The target was large ribosomal subunit protein bL27 from Phytoplasma australiense.

Target sequence: ASKKGAGSTRNGRDSHSKRLGAKLSDGQIAKAGSIIYRQRGTKIYPGFNVGLGGDDTLFAKISGIIKYESKRGNRKKVSVYPQ

Starting antibody Fv, numbered sequentially along each chain: VH: EVQLVESGGGLVQPGGSLRLSCAASGFTFSKYWMNWVRQAPGKGLEWVGEIMKGKNDPTTHYAESVKGRFTISRDDSKNSLYLQMNSLKTEDTAVYYCARKEIKLEDDRYHLHGLDPWGQGTTVTVSS VL: DIVMTQTPLSLSVTPGQPASISCKSSQSFLPDDGFINLNWVLQKPGQSPQRLIYEASKRASGVPDRFSGSGSGTDFTLKISRVEAEDVGVYYCMQLMGLTTFGQGTKLEIK

Computed backbone of the complex, before any changes:
């Protein structure tokens, strides 16, 4: 469509783009249950002490220090280690 | 109504293999983690392992006592959970339960609500 | 592995009297975290296990309010304020902090 909806539709500028991606960074301390990374599908896999919610959100199972790691074949995982 | 039904138990000799199934109904199976728990005769509950959600290569974890011998898998198109048991030992004799791990997002935090429901169990006997 | 130790392993209770079961963990569930992955599970005679308490103190749906859970750190308690005949069975504490582990179980009988 030649008429650009970007000027008349504001849906794409809101929370969707801010909702995906890392919510906690490598080296940060997570509290138990806290969201680490929001994703669609499994771009990052749950590692040690990390769970995967129904929407593929990665969350800390325990309080601890976040570590993002590379895995074989371009796969990534995130773990939480007790302090 | 949420239900889990195990099947495939039976008598097997040491060193043998057996595959257990767990049929799920009444919930969106593909969104949940699943667990296997066993109970030897006259003994308490022992966790066997878990499988997280995921279409390809879902993450699994195992108790040390079964690691390398047991494999958990799932087929979301059939709402089914499986336990492949190889190199069976007499100490693997037990009733095997499947259970759904309940996880809820509340106030921007994920809560682990435990295992609910549990199936009725299926009996595995490993005996010479 | 986090070891869960229950005491007593068996108790016999007159109906209408209270009962108390202790569960100790080998690793602390930090109290100021406010987030405790400790469950209580009941297995009635001849039945599959069923969830009673989650997050140390929250009753699962359908569980009578005579059941209460408490505790923090390494020490957890399940209390039944007035034992009824239907409460007979084996009670397990179960931790979800690491890879799931159960206590040894506490058998509750009516005398």
């Amino acid at each position: 469509a030649s008429k650009k909806g970007a000027g008349s539709t504001r849906n794409g500028r809101d929370s969707h783009s801010k909702r995906l991606g890392a919510k906690l960074s490598d080296g940060q301390i997570a509290k138990a249950g806290s969201i680490i990374y929001r994703q669609r599908g499994t771009k990052i896999y749950p590692g040690f002490n990390v769970g995967l919610g129904g929407d593929d959100t990665l969350f800390a199972k325990i309080s601890g220090i976040i570590k993002y790691e590379s895995k074989r074949g371009n796969r990534k995982k995130v773990s939480v280690y007790p302090q | 109504e949420v239900q889990l039904v195990e099947s495939g138990g039976g008598l097997v000799q040491p060193g043998g293999s057996l595959r257990l199934s767990c049929a799920a109904s009444g919930f969106t199976f593909s969104k949940y983690w699943m667990n296997w728990v066993r109970q030897a005769p006259g003994k308490g509950l022992e966790w066997v392992g878990e499988i997280m959600k995921g279409k390809n290569d879902p993450t699994t974890h195992y108790a040390e006592s079964v690691k390398g011998r047991f494999t958990i898998s799932r087929d979301d198109s059939k709402n089914s959970l499986y336990l492949q048991m190889n190199s069976l030992k007499t100490e693997d004799t037990a009733v095997y339960y499947c259970a759904r791990k309940e996880i809820k997002l509340e106030d921007d935090r994920y809560h682990l609500h435990g295992l609910d429901p549990w199936g009725q169990g299926t009996t595995v006997t490993v005996s010479s | 592995d986090i070891v869960m130790t229950q005491t007593p392993l068996s108790l016999s209770v007159t109906p209408g009297q209270p009962a108390s079961i202790s569960c100790k963990s080998s690793q602390s569930f930090l109290p100021d975290d406010g987030f405790i992955n400790l469950n209580w599970v009941l297995q009635k005679p001849g039945q599959s296990p069923q969830r009673l308490i989650y997050e140390a103190s929250k009753r699962a749906s359908g569980v009578p309010d005579r059941f209460s859970g408490s505790g923090s750190g390494t020490d957890f308690t399940l209390k039944i304020s007035r034992v009824e005949a239907e409460d007979v069975g084996v009670y397990y504490c179960m931790q979800l902090m690491g890879l799931t582990t159960f206590g040894q179980g506490t058998k509750l009988e009516i005398k």

All structures and binding effects described here were computed, and none was measured.

The first variant combined heavy-chain M52V, N56D, L105M and R109Q. M52 had rested against target P46, while N56 and L105 only grazed target Y45 and I35, respectively. R109 had hydrogen-bonded to the target backbone at A32 and lain against G33. Together, the substitutions made predicted binding far weaker than that of the starting Fv, which remained the working design. The complex could not be modelled reliably, so no particular contact could be blamed.

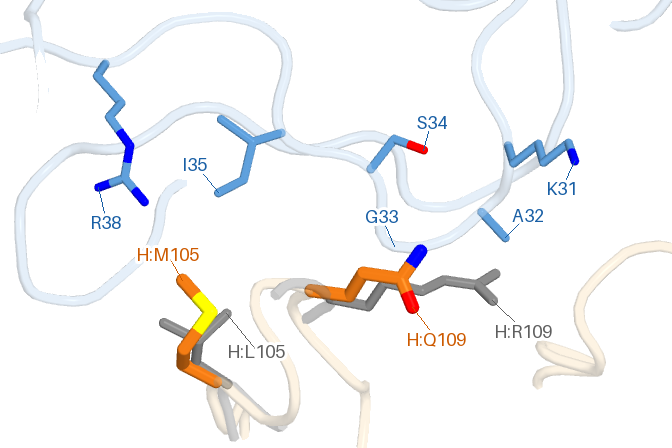
Heavy-chain R109Q and L105M near target K31 to I35 and R38, with old side chains gray, new ones orange and target residues blue. The close-ups each come from a single predicted structure, whose polar contacts are dashed; only those that persist from model to model count as bonds in the text.

Heavy-chain W33F, K53R and D57V were tried with light-chain G98D. W33 had covered target G51, L52 and F59 and hydrogen-bonded to the L52 backbone. K53 and D57 had formed salt bridges with target D56 and R75, respectively, and G98 had made little contact. Predicted target engagement was greatly reduced. R53 kept its salt bridge, but V57 could form none, and F33 lost both target F59 and the hydrogen bond. Losing tryptophan's broad ring and NH donor was a plausible cause, though it was not tested alone.

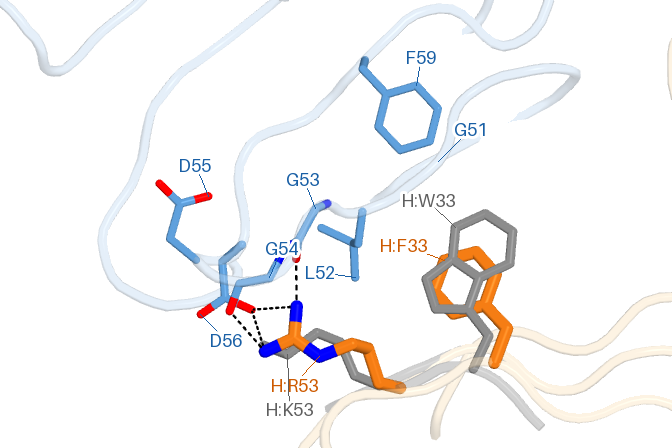
Heavy-chain K53R and W33F beside target G51 to D56 and F59.

Heavy-chain M52Q, N56D and E106I were combined with light-chain G98S. Of the old residues, only M52, against target P46, had made appreciable contact. The predicted effect was slightly stronger binding, and all four substitutions entered the working design. Q52 kept target P46, reached G51 and hydrogen-bonded to the backbone of V50 and L52. Heavy-chain E50 gained a salt bridge with target K61, and heavy-chain T59 a hydrogen bond to the target P46 backbone. An amide suits exposed backbone, but the credit belonged to the set as a whole.

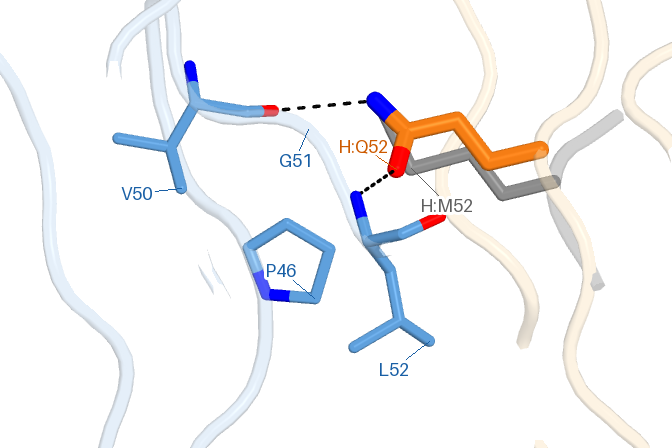
Heavy-chain M52Q beside target P46, V50, G51 and L52.

Heavy-chain Q52M then reversed one of those changes, removing the amide that bonded to target V50 and L52. Binding was predicted to be essentially unchanged, and Q52 stayed. Methionine touched only target P46, and the salt bridge from heavy-chain E50 disappeared while contacts formed elsewhere. The glutamine's hydrogen bonds therefore seemed dispensable.

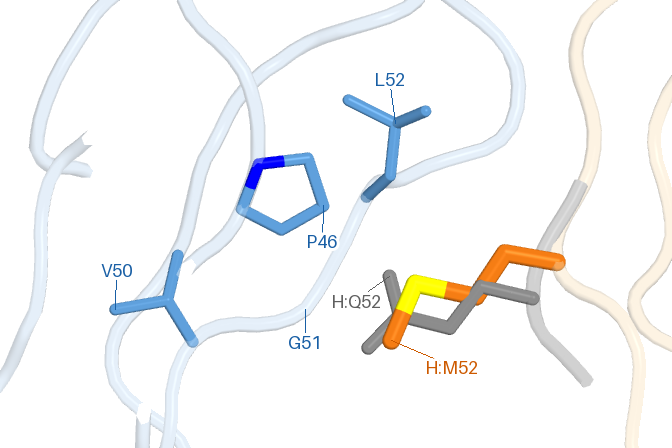
Heavy-chain Q52M beside target P46, V50, G51 and L52.

Heavy-chain D56M replaced a residue that merely brushed target Y45. The resulting Fv was expected to bind about as tightly as the working design and was not kept. Methionine made only glancing contact with target Y45 and R75, suggesting a tolerant position at the rim.

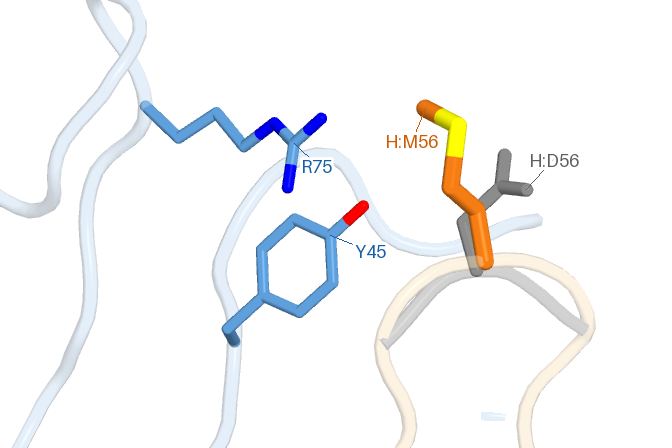
Heavy-chain D56M near target Y45 and R75.

Heavy-chain Q52T shortened the side chain that spanned target P46 and V50 to L52. The prediction was a large reduction in binding, and no dependable bound structure emerged. Since methionine had been tolerated, threonine was perhaps too short, or branched too near the backbone, to fit this site.

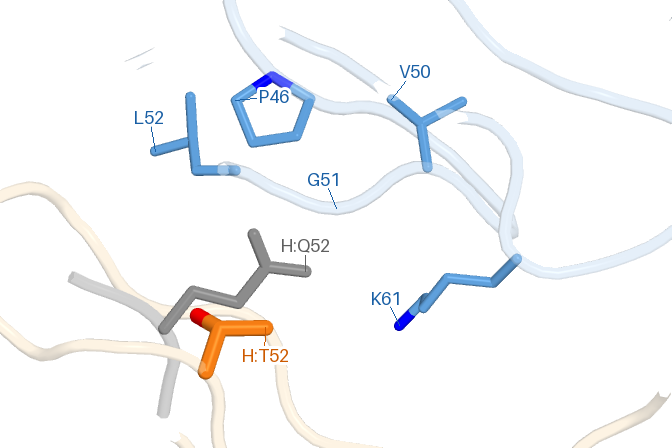
Heavy-chain Q52T with target P46, V50 to L52 and K61.

Another variant joined heavy-chain D56Y to light-chain F35V, S98G and T100S. F35 had lain against target A32 and G33, whereas the other three had made marginal contact or none. These substitutions made modelled binding no different overall, and none was retained. V35 formed a backbone-to-backbone hydrogen bond with target A32, but heavy-chain R109 lost its hold on target A32 and G33. Heavy-chain K31, K101 and R109 also lay near positive target residues, so gains and losses may have cancelled.

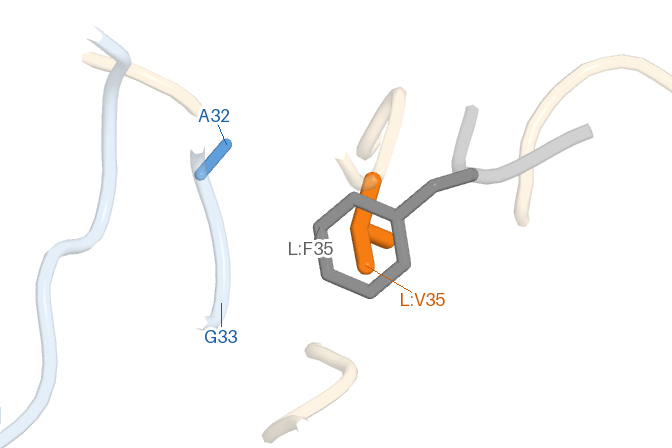
Light-chain F35V beside target A32 and G33.

Heavy-chain Q52N preserved the amide that bonded to target V50 and L52, on a side chain one carbon shorter. Computed target engagement fell far below that of the working design. N52 scarcely reached target P46, V50 and L52, and heavy-chain W33 and E50 lost their contacts with target F59 and K61, respectively. Taken with methionine and threonine, this suggested that reach mattered more than polarity.

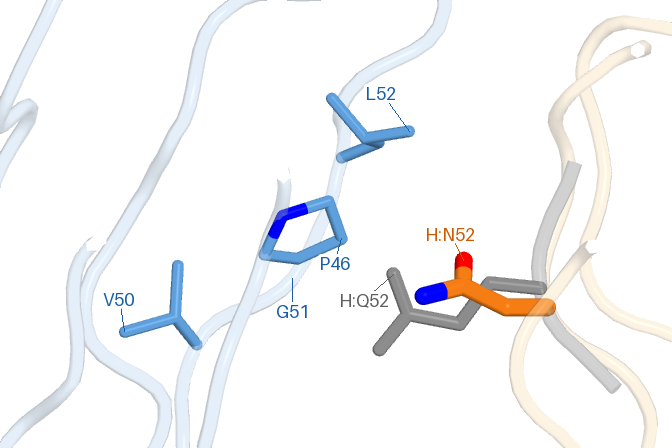
Heavy-chain Q52N beside target P46, V50, G51 and L52.

Heavy-chain D107G removed a CDR-H3 side chain that had no persistent partner on the target. The expected effect was neither stronger nor weaker binding, and D107 stayed. Glycine also made no lasting contact. Although a few contacts shifted elsewhere, the aspartate appeared to contribute little.

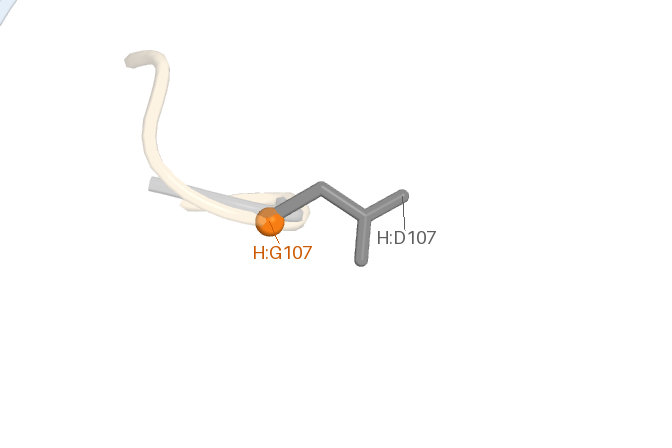
Heavy-chain D107G, with no target residue near enough to be drawn.

Heavy-chain R109N altered the residue that bonded to the target A32 backbone and rested on G33. Binding was predicted to weaken, so arginine was retained. N109 still touched target G33 but lost the hydrogen bond, probably for lack of length. A new salt bridge between heavy-chain D108 and target R13 apparently did not compensate.

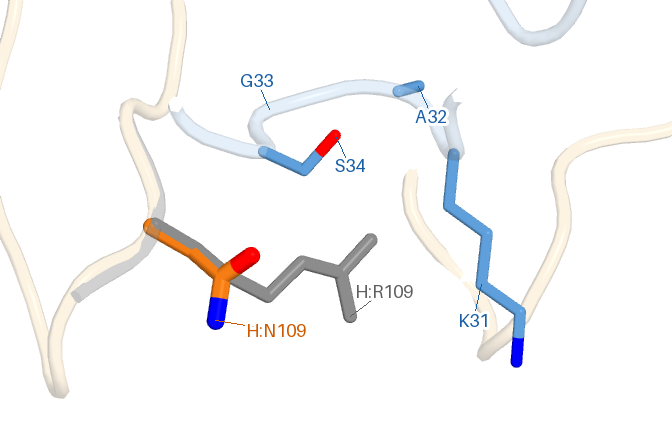
Heavy-chain R109N beside target K31, A32, G33 and S34.

Heavy-chain I106L was tried with light-chain F35I, S98G and T100Y. Only F35, against target A32 and G33, had been substantially engaged. The resulting Fv was modelled as binding about as tightly as the working design and was set aside. I35 just grazed target A32, as Y100 did target K61. The aromatic ring at light-chain position 35 thus seemed unnecessary, although the other substitutions could have masked a cost.

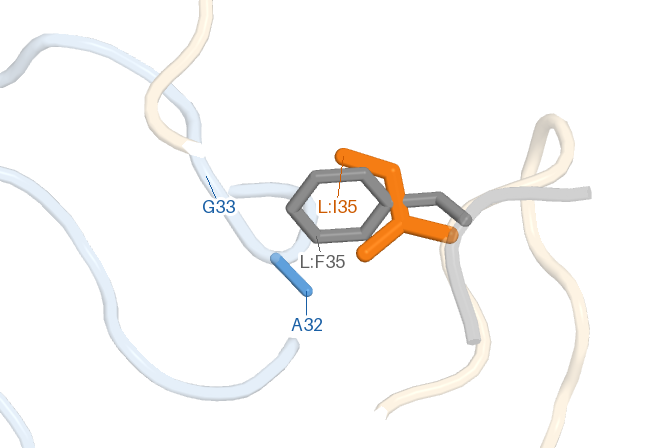
Light-chain F35I beside target A32 and G33.

Heavy-chain Q52T, Y110F and L112I were combined with light-chain F29N. Y110 had nestled among target I35, G53, T57 and F59 and hydrogen-bonded to D55. Q52 had bonded to the target backbone, L112 had touched target F59, and F29 had lacked a stable partner. The prediction was sharply reduced binding. F110 kept its packing but, without a hydroxyl, lost target D55, while T52 hardly reached target P46. I112 contacted target F59 and K61. Because Q52T alone had been very damaging, the cost of the other changes remained unknown.

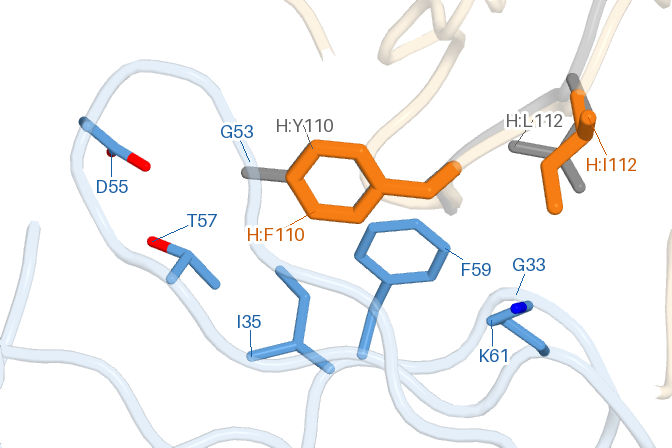
Heavy-chain Y110F and L112I among target G33, I35, G53, D55, T57, F59 and K61.

Heavy-chain W33L, Q52V, T59Q and Y110W changed four engaged residues at once. W33 and Y110 had both pressed against target F59, while Q52 had bonded to the target backbone at V50 and L52, and T59 at P46. The set made predicted binding far weaker. No trustworthy complex was obtained, so contacts offered no explanation, though resizing both aromatics while shortening residue 52 may have spoiled the fit.

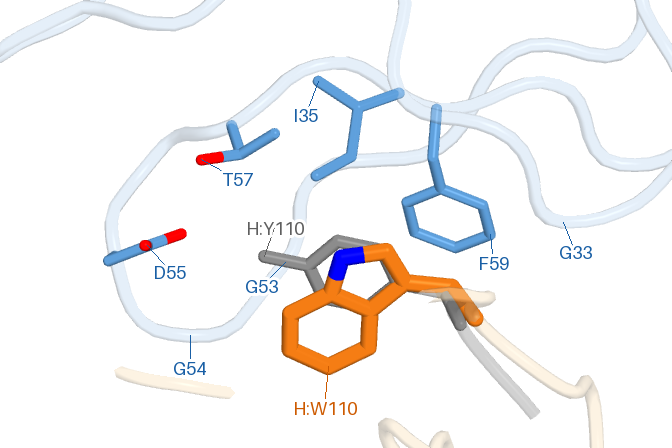
Heavy-chain Y110W among target G33, I35, G53 to D55, T57 and F59.

Light-chain F35N exchanged the ring lying on target A32 and G33 for a small amide. Predicted target engagement was comparable to that of the working design, which was left unchanged. N35 hydrogen-bonded to the target A32 backbone, and light-chain D33 formed a salt bridge with target K31, but heavy-chain Q52 lost its packing. Polar gains seemed to balance the lost surface contact.

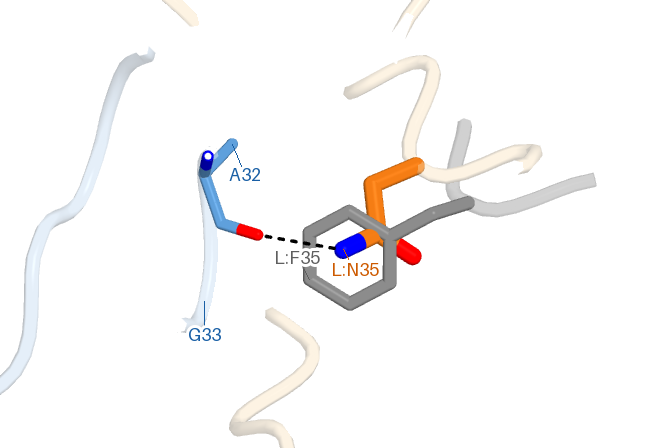
Light-chain F35N beside target A32 and G33.

Light-chain F35V, this time alone, replaced the same ring over target A32 and G33. The predicted effect was stronger binding, and V35 joined the working design. Valine sat against target A32, and the backbones of light-chain V35 and D33 both hydrogen-bonded to that residue's backbone. Light-chain D32 also bonded to target K31, although heavy-chain R109 lost its bond to target A32 and approached the positive K31.

A compact nonpolar side chain probably let the two backbones meet while preserving packing, a combination that neither asparagine nor the larger isoleucine had achieved. The substitutions that accompanied F35V earlier had apparently hidden its benefit.

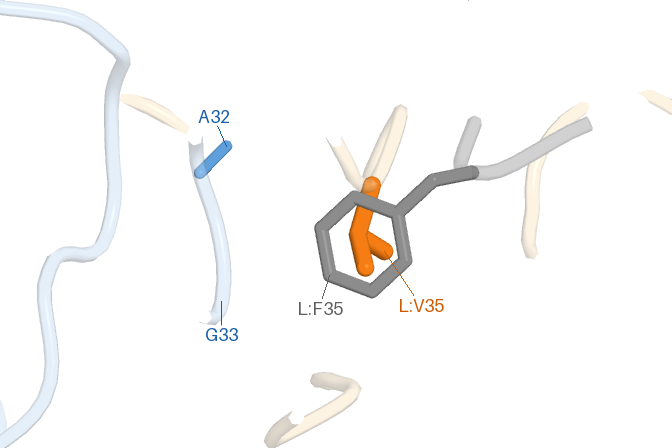
Light-chain F35V beside target A32 and G33.

Light-chain M97W enlarged a residue that leaned on target I62. Binding was computed to be about the same, and methionine stayed. Tryptophan contacted the same isoleucine and found no further partner, which may explain why its bulk added nothing.

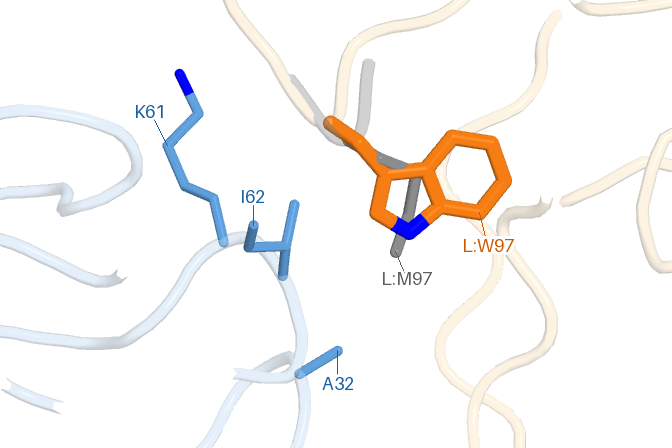
Light-chain M97W near target A32, K61 and I62.

Heavy-chain L112E put an acid in place of a leucine that now touched target F59 and K61. The resulting Fv was predicted to bind slightly more tightly and became the working design. E112 lay along target K61 and formed a salt bridge with it, and the backbone of light-chain L96 bonded to the same lysine. Charge pairing probably helped, with the gain perhaps limited because residue 112 left target F59 and heavy-chain E50 lost its own bridge to the lysine.

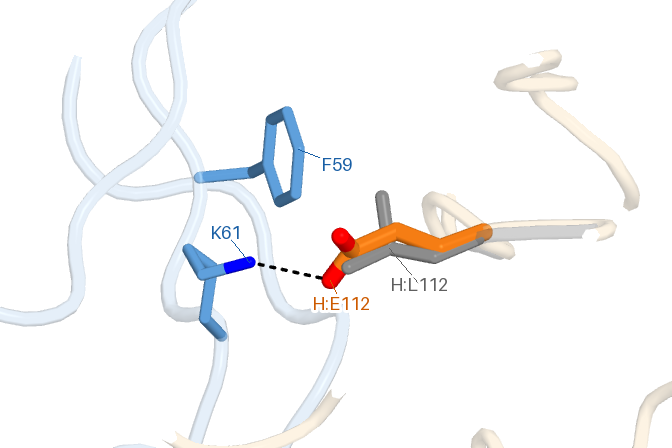
Heavy-chain L112E beside target F59 and K61.

Heavy-chain K101M removed a positive charge that sat close to target K61. The prediction was no appreciable change in binding, and K101 stayed. Methionine made no lasting target contact. Heavy-chain E50 regained its bridge to target K61 while light-chain L96 lost its bond there, so any relief of repulsion was presumably small or offset.

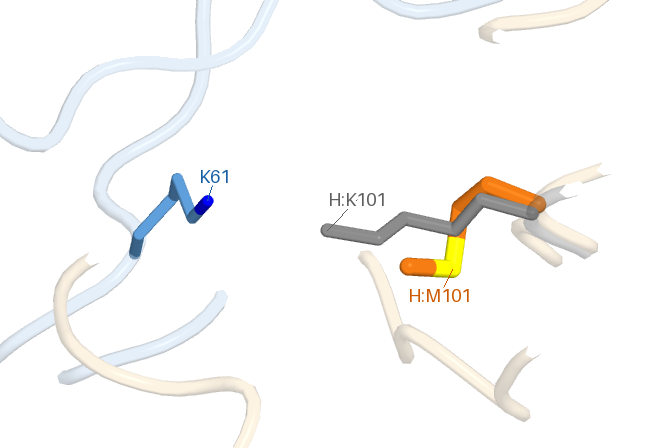
Heavy-chain K101M near target K61.

The best design overall carried heavy-chain M52Q, N56D, E106I and L112E with light-chain F35V and G98S. It was predicted to bind far better than the starting Fv, and its interface was modelled with confidence.

Final sequence: VH: EVQLVESGGGLVQPGGSLRLSCAASGFTFSKYWMNWVRQAPGKGLEWVGEIQKGKDDPTTHYAESVKGRFTISRDDSKNSLYLQMNSLKTEDTAVYYCARKEIKLIDDRYHEHGLDPWGQGTTVTVSS VL: DIVMTQTPLSLSVTPGQPASISCKSSQSFLPDDGVINLNWVLQKPGQSPQRLIYEASKRASGVPDRFSGSGSGTDFTLKISRVEAEDVGVYYCMQLMSLTTFGQGTKLEIK

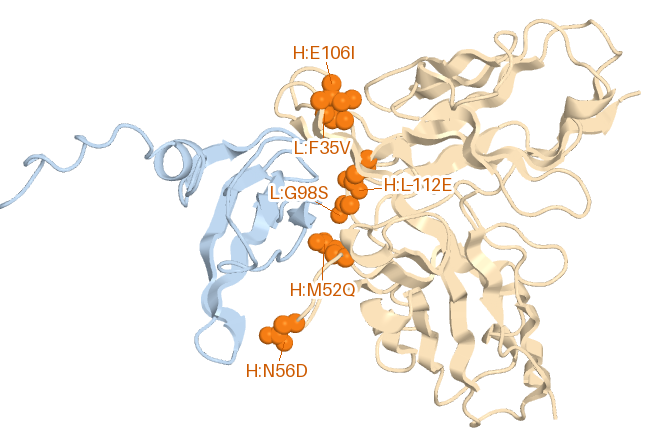
The whole final complex, with the target pale blue, the binder pale orange and side chains that differ from the start as orange spheres.

The predictions favored a binder that surrounded target F59 with nonpolar groups and hydrogen-bonded to the nearby backbone. Heavy-chain W33, I103 and Y110 supplied that core, with W33 also bonding to target L52, and Y110 to target G33 and D55. The two aromatics were changed only in combinations, all of which fared poorly. Heavy-chain position 52 called for a long side chain, glutamine or methionine, able to reach target P46. Light-chain position 35 did best with a compact valine that allowed backbone pairing with target A32, and heavy-chain position 109 did better with arginine than with asparagine.

Around this core, the models favored complementary charges: heavy-chain E112 against target K61, heavy-chain K53 against target D56, and heavy-chain D56 and D57 facing target K71, R72 and R75. Of these, only E112 showed a benefit in isolation, a slight one, and heavy-chain D56 was replaceable. Extra bulk at light-chain position 97 and removal of charge at heavy-chain positions 101 and 107 brought no predicted gain. The predictions argued most clearly against short or beta-branched residues at heavy-chain position 52, and against changing several core contacts at once.